The target was a fibroblast growth factor from Amniota, with this sequence: MRRRLWLGLVWLLLAQEPDAPTALRRVRNYPHLEGDVRWRRLFSSTHFFLRVDPTGRVQGTRWRHSLESVVEIRSVRVGVVVIKAAYSGFYVAMNRRGRLYGSRVYTVDCRFQERIEENGYNTYAALRWRHHGQPMFLALDRRGAPRPGGRTQRHHLSTHFLPVLVS

The starting design was an 80-residue minibinder: SEKEKELAEALSEYMAAKAKLEFVASLFESFLDRRDAGETGGETEEELARRDRILFHMLLKAVAKYLKKRARLEEAIAAQ

Structure prediction before any mutation:
């Protein structure tokens, strides 16, 4: 009951918009202002949802309603995204050695090349770092653990994620 | 110009904060709807209470950020 009152107040607040349409017309020459954020759960082909726990560890969970699996996916340019845990604020990151981790700070480790593969799943390759000239991918193995980037391949099931709408 | 750049930045941050608040509000509303309908997937009362507290905290944080970015946008509009 009390929580519904709070939600009602939030919706009322949101109905009272500033003059944003006029501001949009004034700055249309700045295209980086366009919305580019998606909220998703990333569901791996190994049947785990990508999760960042409260300590910043990247893991998998089978729990479809976990709040820790809700991520904000922001496009920073064509084909390049940043993935941020919506609850904790940790960025999903991969370092030069191929280790997945949660970062409190936005760095180059947080940028991934997002590609839609022919099977309709997405892959996420570290933008900055490679392993012997090969891309390193975001991956969850068959136990739901992160796979080291140096042991990942584009076509392997562990690197394939379906971005599902959050329910 | 510098004023136009500031307006553009303020608008971008406002739109992001607004979208985040809308998302969190919808997420919390969906949670409450499922709880009221008994469609919680076998979670215990304690687990449901924890999710309620987490979602409410997320909502309050999103409201605070939205209000801050809205105020910045209103200032940038007025400076034109």
């Amino acid at each position: 009951m009390r929580r519904r009152l709070w939600l009602g107040l939030v919706w009322l607040l949101l109905a009272q918009e500033p003059d944003a349409p006029t501001a949009l017309r004034r700055v249309r020459n700045y295209p980086h202002l366009e919305g580019d954020v998606r909220w998703r759960r990333l569901f791996s082909s190994t049947h785990f949802f990508l999760r960042v726990d409260p300590t910043g560890r990247v893991q998998g969970t089978r729990w479809r309603h976990s709040l820790e699996s809700v991520v904000e996916i922001r496009s920073v340019r064509v084909g390049v995204v940043v993935i941020k845990a919506a609850y904790s604020g940790f960025y999903v990151a991969m370092n030069r050695r191929g280790r997945l981790y949660g970062s409190r700070v936005y760095t180059v480790d947080c940028r991934f090349q997002e590609r839609i593969e022919e099977n309709g799943y997405n892959t996420y390759a570290a933008l900055r770092w490679r392993h012997h000239g090969q891309p390193m991918f975001l991956a969850l193995d068959r136990r739901g653990a992160p796979r080291p980037g140096g042991r990942t391949q584009r076509h392997h099931l562990s690197t394939h994620f379906l971005p599902v709408l959050v329910s | 110009s510098e004023k136009e750049k500031e307006l553009a930045e303020a608008l971008s941050e406002y739109m992001a904060a607004k979208a985040k608040l809308e998302f969190v509000a919808s997420l919390f509303e969906s949670f409450l709807d499922r709880r009221d309908a008994g469609e919680t997937g076998g979670e215990t009362e304690e687990e449901l209470a924890r999710r309620d507290r987490i979602l409410f905290h997320m909502l309050l944080k999103a409201v605070a950020k939205y209000l801050k970015k809205r105020a910045r946008l209103e200032e940038a509009i007025a400076a034109q």

All structures and effects on binding described here were predicted by computation, not measured.

The first variant carried Ala19Leu, in helix 1 of the binder, where alanine rested against the target's Trp39. The edit was computed to be unfavorable, so the starting design remained the parent, the best design so far. Leucine still met Trp39, and binder Leu27 gained contact with target Leu67. Although leucine often suits an aromatic neighbor, it did not help here, and the contacts did not show why.

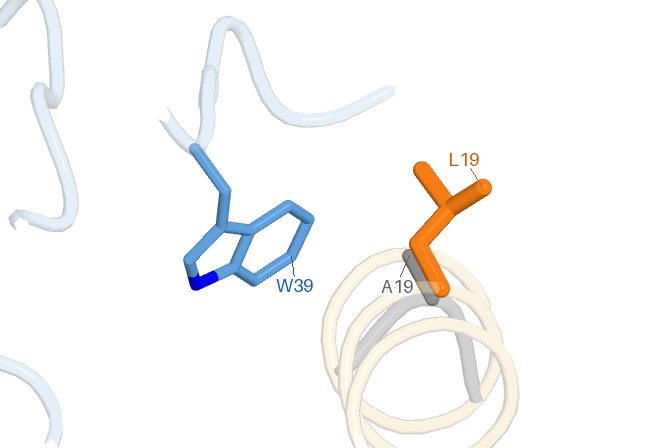
Ala19Leu beside target Trp39, with the old side chain in gray, the new one in orange and the target residue in blue. Only one of the repeated predictions is pictured each time, with dashes for its possible hydrogen bonds; the description keeps to bonds found in a majority of the models.

Asp36Thr replaced a helix 1 aspartate that formed a salt bridge with target Arg4. Its computed effect was neutral, and the parent was kept. Threonine made a hydrogen bond to the same arginine, suggesting that an uncharged polar partner could serve here, perhaps because binder Asp33 still supplied a negative charge.

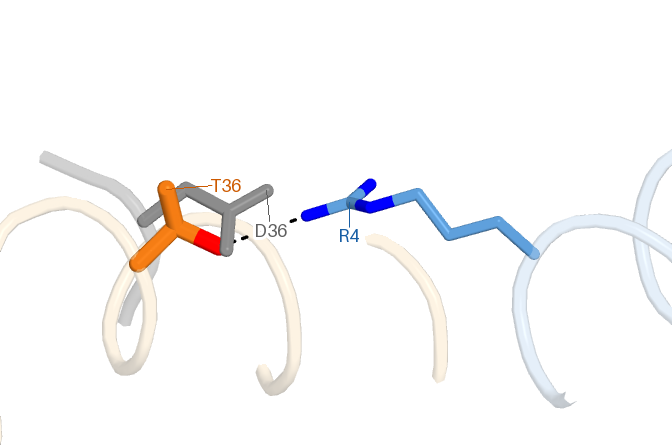
Asp36Thr and the target's Arg4.

Ala8Asp/Glu22Tyr/Phe56Met changed both helices. In helix 1, Ala8 lay against target Val27 and Tyr30, and Glu22 against target Leu14; in helix 2, Phe56 met target Arg3 and Trp6. The combination was computed to be unfavorable and was dropped. Tyr22 kept its partner and added target Trp11, and Met56 preserved the phenylalanine's contacts, but Asp8 only grazed target Arg28. Nearby, binder Leu7 and Leu11 lost target Val27 and Ala23, respectively. Placing a charge against a nonpolar patch was a plausible cause, though no edit was isolated.

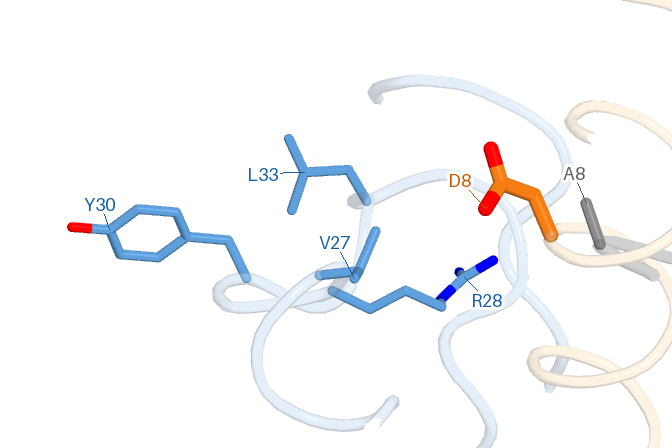
Ala8Asp among target Val27, Arg28, Tyr30 and Leu33.

In helix 2, Met58Gln altered a side chain that leaned on target Tyr87. This edit was computed to be unfavorable, and methionine stayed. Glutamine still reached the tyrosine, but binder Ile54 lost contact with target Leu67. An amide is much more polar than methionine's thioether and probably suited this hydrophobic patch less well.

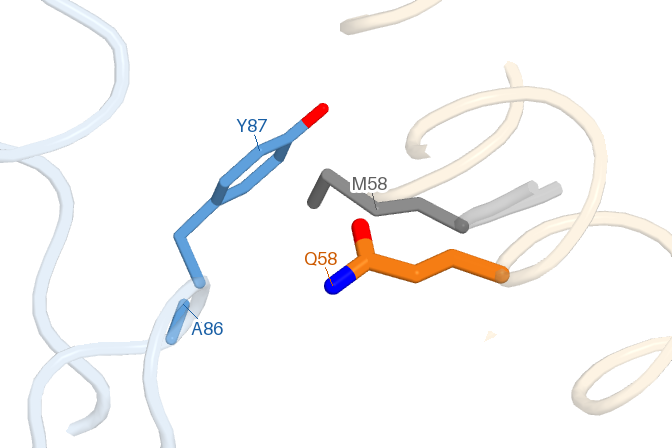
Met58Gln next to target Ala86 and Tyr87.

Ser26Thr added a methyl group to a helix 1 residue that only brushed target Trp11. The computed effect was unfavorable, leaving the parent unchanged. Threonine touched Trp11 just as lightly, so the contacts offered no explanation. One possibility was that branching at the beta carbon, which helices accommodate poorly, cost something within the binder itself.

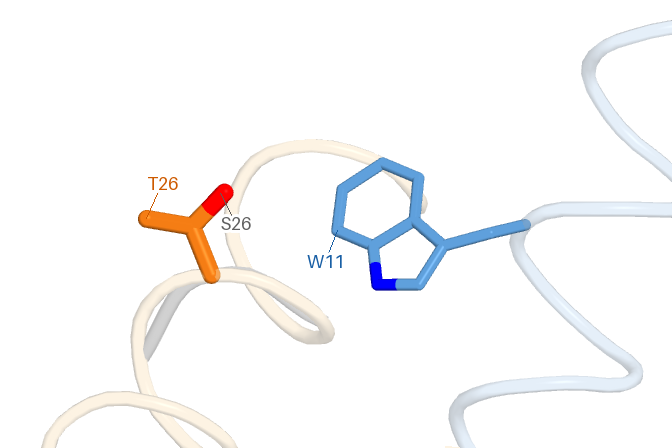
Ser26Thr near the target's Trp11.

Leu27Ile rearranged a helix 1 side chain in marginal contact with target Leu67, Val166 and Ser167. It was computed to be unfavorable and was discarded. Isoleucine retained only a light touch on Val166, and binder Ile54 parted from target Leu67. Since the two side chains are isomers, shape or helix preference probably mattered more than hydrophobicity.

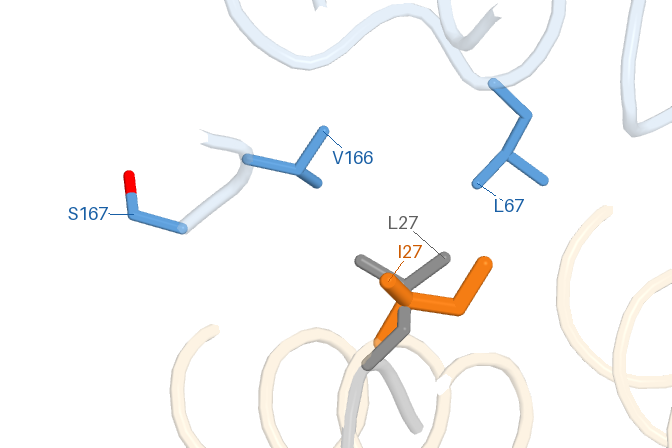
Leu27Ile with target Leu67, Val166 and Ser167.

Leu11Phe put an aromatic ring in helix 1, where leucine had fitted against target Ala23 and Leu24. The variant was computed to be about level with the parent and was not adopted. Phenylalanine kept only Leu24. Elsewhere, binder Glu4 gained a salt bridge to target Arg26, while binder Leu7 lost contact with that arginine. These and other gains and losses may have canceled.

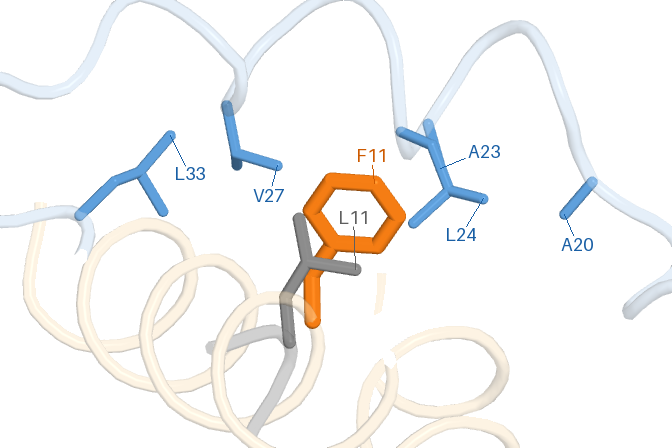
Leu11Phe among target Ala20, Ala23, Leu24, Val27 and Leu33.

Ala8Val/Lys18Arg enlarged two helix 1 residues: the alanine facing target Val27 and Tyr30, and a lysine paired with target Glu17. Together they were computed to be neutral, and the parent stood. Valine kept both neighbors. Arginine preserved the salt bridge and hydrogen-bonded to the backbone of target Leu14, while binder Arg70 lost target Pro18. Conserving nonpolar character at one site and positive charge at the other likely explained the tolerance.

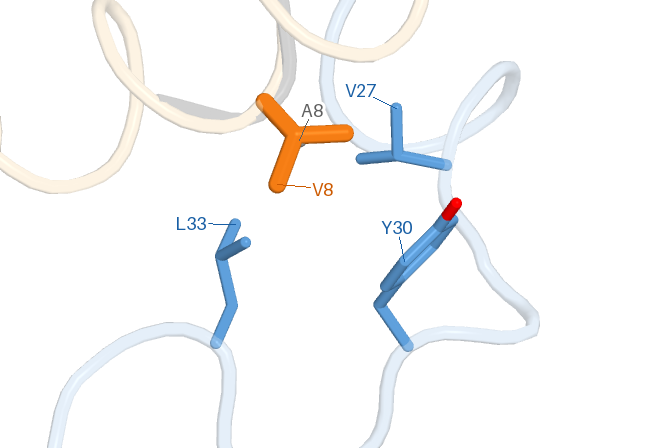
Ala8Val facing target Val27, Tyr30 and Leu33.

Ser12His/Glu47Ser changed a helix 1 serine that touched target Leu33 and a helix 2 glutamate with no consistent target partner. The pair was computed to be favorable, and this variant became the parent. His12 stayed against Leu33, Ser47 grazed target Trp63, and binder Arg70 lost target Pro18. The larger histidine may have covered the leucine better, or removing a charge may have helped; the contributions could not be separated.

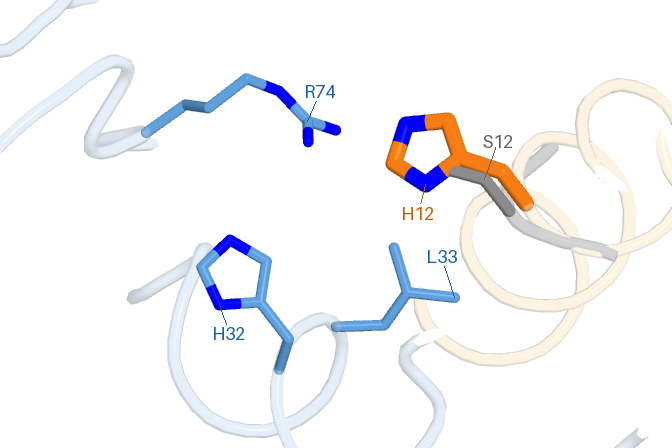
Ser12His with target His32, Leu33 and Arg74.

Ala19Arg lengthened a helix 1 residue that, in this parent, scarcely reached target Trp39. Computed to be favorable, the edit was carried forward. Arginine lay against the tryptophan, where its long chain and positive guanidinium group could both complement the indole ring. Since leucine had also reached Trp39 without benefit, albeit in an earlier parent, the gain probably depended on more than added bulk.

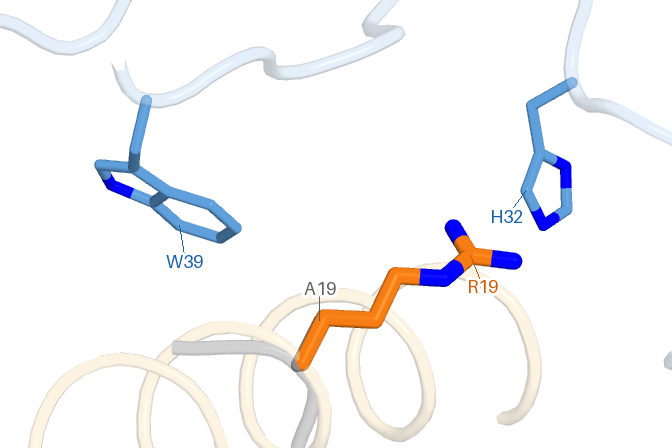
Ala19Arg beside target His32 and Trp39.

The next variant combined Glu43Gln/Arg51Glu/Leu73Phe. Glu43, in the loop between the binder's helices, touched target Trp63. In helix 2, Arg51 lay against target Trp63 and Leu67, and Leu73 against target Pro18. The set was computed to be favorable and passed into the parent. Gln43 and Phe73 kept their predecessors' partners, whereas Glu51 only skimmed target Leu67. Binder Met58 gained target Ala86, and binder Glu74 gained target Pro18. Aromatic rings often pair well with proline, which may have contributed, but no single edit could be credited.

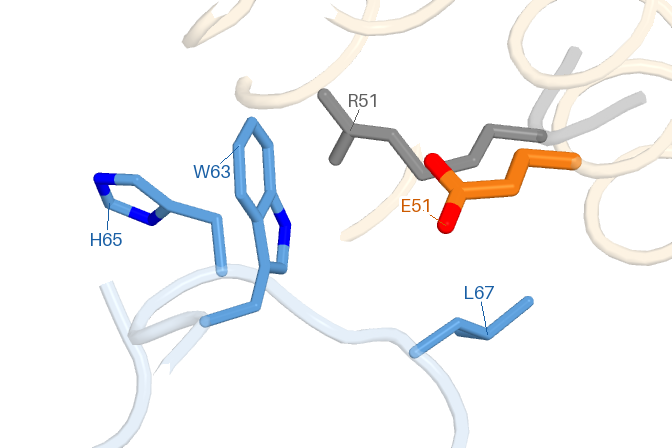
Arg51Glu near target Trp63, His65 and Leu67.

Leu21Glu/Leu27Tyr/Tyr66Glu involved both helices. In helix 1, Leu21 sat against target Val10 and Leu14, and Leu27 lightly touched target Leu67 and Val166. Tyr66, in helix 2, covered target Leu13 and Leu14. The variant was computed to be strongly unfavorable and was rejected. It could not be placed reliably on the target, so its contacts were unknown. Introducing carboxylates against a hydrophobic helix face was a likely cause, although the bulky Tyr27 could also have interfered.

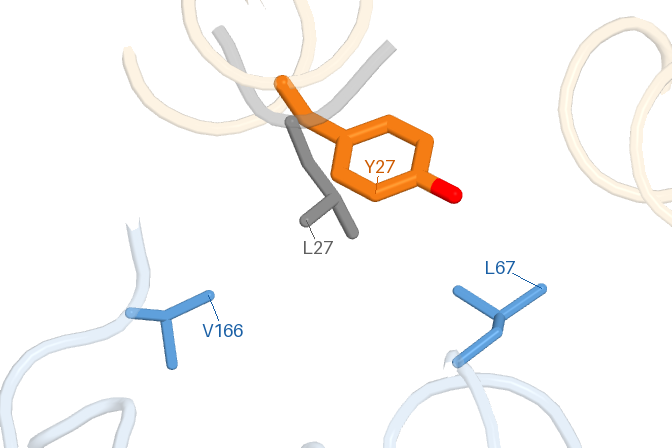
Leu27Tyr with target Leu67 and Val166, the variant superimposed on the parent's pose.

In helix 1, Glu9Gln/Asp36Glu altered a glutamate lying against target Leu33 and the aspartate paired with target Arg4. The computed result was essentially no change, and neither edit was kept. Gln9 had no persistent partner, and Glu36 maintained the salt bridge, although binder Leu32 lost its backbone hydrogen bond to Arg4. As with threonine earlier, position 36 seemed to accept another polar group able to reach the arginine.

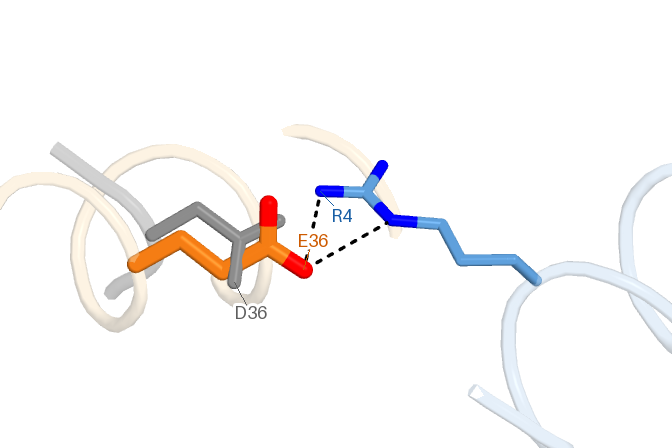
Asp36Glu and the target's Arg4.

Leu7Ile changed a binder helix 1 residue that rested on target Ala23 and Val27. It was computed to be neutral, so leucine remained. Isoleucine made no lasting target contact, and binder Ser1 and Lys5 both let go of target Tyr30. That these losses had so little effect suggested that this end of the helix contributed only modestly to predicted binding.

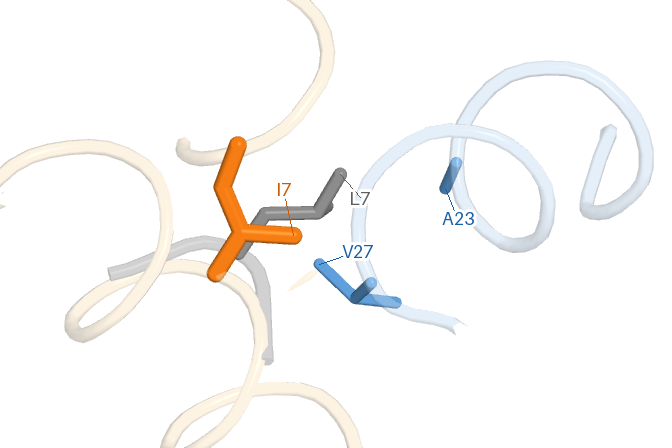
The binder's Leu7Ile beside target Ala23 and Val27.

Arg34Lys exchanged one positive residue for another in helix 1, where arginine lay against target His65. The exchange was computed to be unfavorable and was not retained. Lysine made only glancing contact with target His65 and Ser167. With charge conserved, the likely difference was arginine's flat guanidinium group, which offers a ring more surface than lysine's amine does.

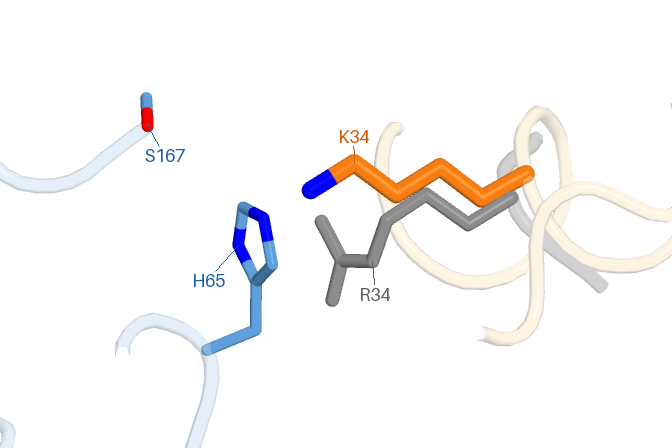
Arg34Lys near target His65 and Ser167.

Leu11Val shortened a helix 1 side chain that touched target Leu24 in this parent. The edit was computed to be neither favorable nor unfavorable, and the parent was kept. Valine met target Ala23, Leu24 and Val27, but binder Leu7 and Ala8 both lost Val27. As with phenylalanine at this position, a different hydrophobic residue appeared to redistribute the packing without improving it.

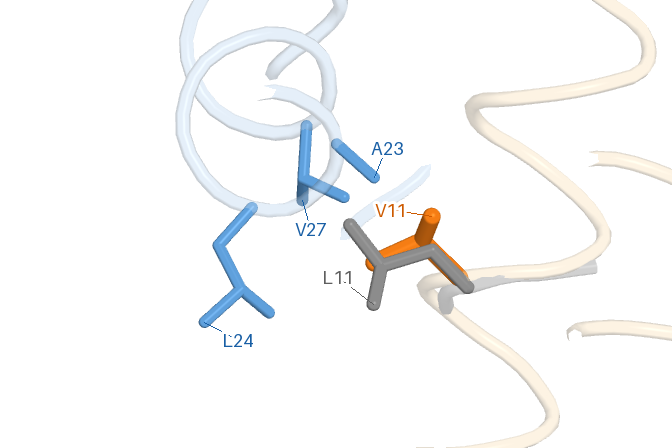
Leu11Val among target Ala23, Leu24 and Val27.

Phe56Met, now made alone, removed the helix 2 ring that lay against target Arg3 and Trp6. Its computed effect was neutral, and phenylalanine stayed. Methionine held both partners, and binder Tyr14 gained a hydrogen bond to target Glu17. A flexible nonpolar chain apparently could replace the ring. This pointed toward Ala8Asp or Glu22Tyr as the liability in the earlier combination, though the parent had since changed.

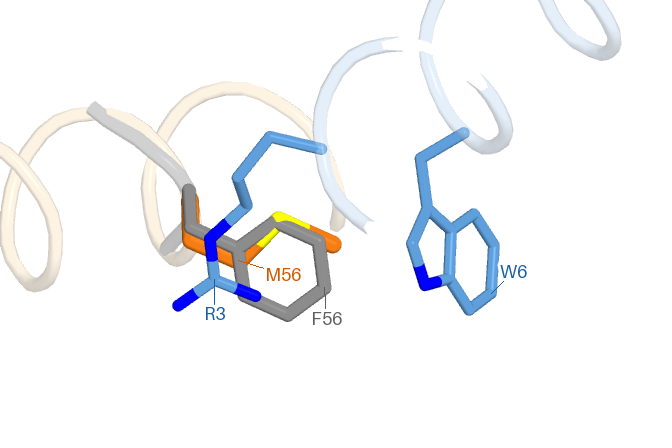
Phe56Met with target Arg3 and Trp6.

Arg34Gly/Leu55Phe/Phe56His replaced the helix 1 arginine beside target His65 and two helix 2 residues: Leu55, against target Leu67, and Phe56, against target Arg3 and Trp6. This combination was computed to be strongly unfavorable and was set aside. Gly34 hardly reached His65, while Phe55 kept its partner. His56 hydrogen-bonded to Arg3 but lost Trp6, and binder Leu59 lost target Leu7. New contacts with target Trp63 and Val70 did not compensate. Lost packing and glycine's tendency to destabilize helices were plausible causes, but their shares were unresolved.

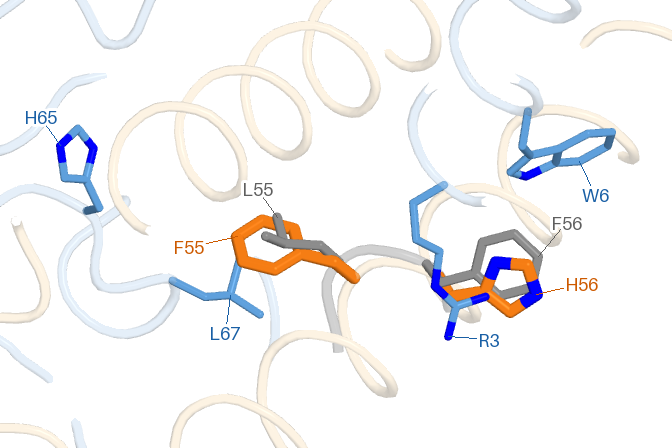
Phe56His and Leu55Phe with target Arg3, Trp6, His65 and Leu67.

The best design overall therefore carried Ser12His/Ala19Arg/Glu43Gln/Glu47Ser/Arg51Glu/Leu73Phe. It was computed to be far more favorable than the starting design, and its interface was predicted with confidence.

Its sequence was: SEKEKELAEALHEYMAAKRKLEFVASLFESFLDRRDAGETGGQTEESLAREDRILFHMLLKAVAKYLKKRARFEEAIAAQ

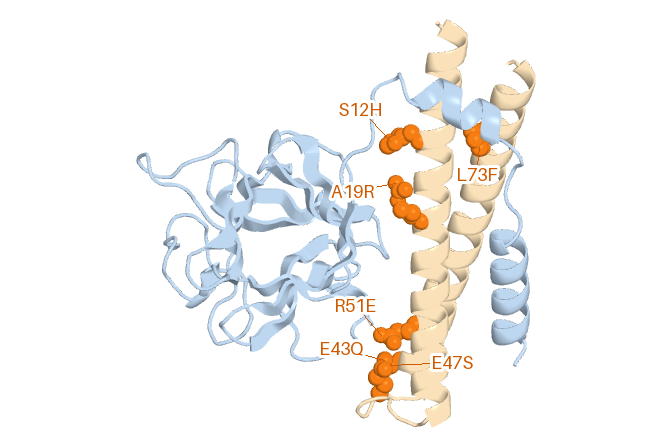
The whole final complex, with the target in pale blue, the binder in pale orange and the side chains that differ from the start as orange spheres.

For this target, the predictions favored a binder that covered the N-terminal helix with nonpolar side chains. Binder Leu21, Phe28, Phe56, Leu59 and Tyr66 lay along target Trp6, Leu7, Val10, Leu13 and Leu14, and methionine served about as well at position 56. A second patch, formed by target Trp39, Leu67, Val70, Tyr87 and Val166, was met by binder Phe23, Ile54, Leu55 and Met58. Around these surfaces, charges were complementary: binder Asp33, Asp36 and Asp52 faced target Arg3 and Arg4, while binder Lys18, Lys20 and Arg50 paired with target Glu17, Glu72 and Glu68. Many of these binder positions were never edited, so their roles rested on the modelled structure alone.

Among the edited binder positions, the predictions favored arginine at 19 and 34, against the rings of target Trp39 and His65. They also favored binder His12 with Ser47, and Gln43 with Glu51 and Phe73, although only as groups. Position 11 accepted hydrophobic residues of different sizes, and position 36 accepted threonine or glutamate as a partner for target Arg4.

The predictions disfavored leucine at binder position 19, lysine at 34, glutamine at 58 and the beta-branched replacements at 26 and 27. With less certainty, because the edits came in combinations, they also argued against acidic residues at the nonpolar contacts of positions 8, 21 and 66, and against giving up the packing supplied by positions 34 and 56.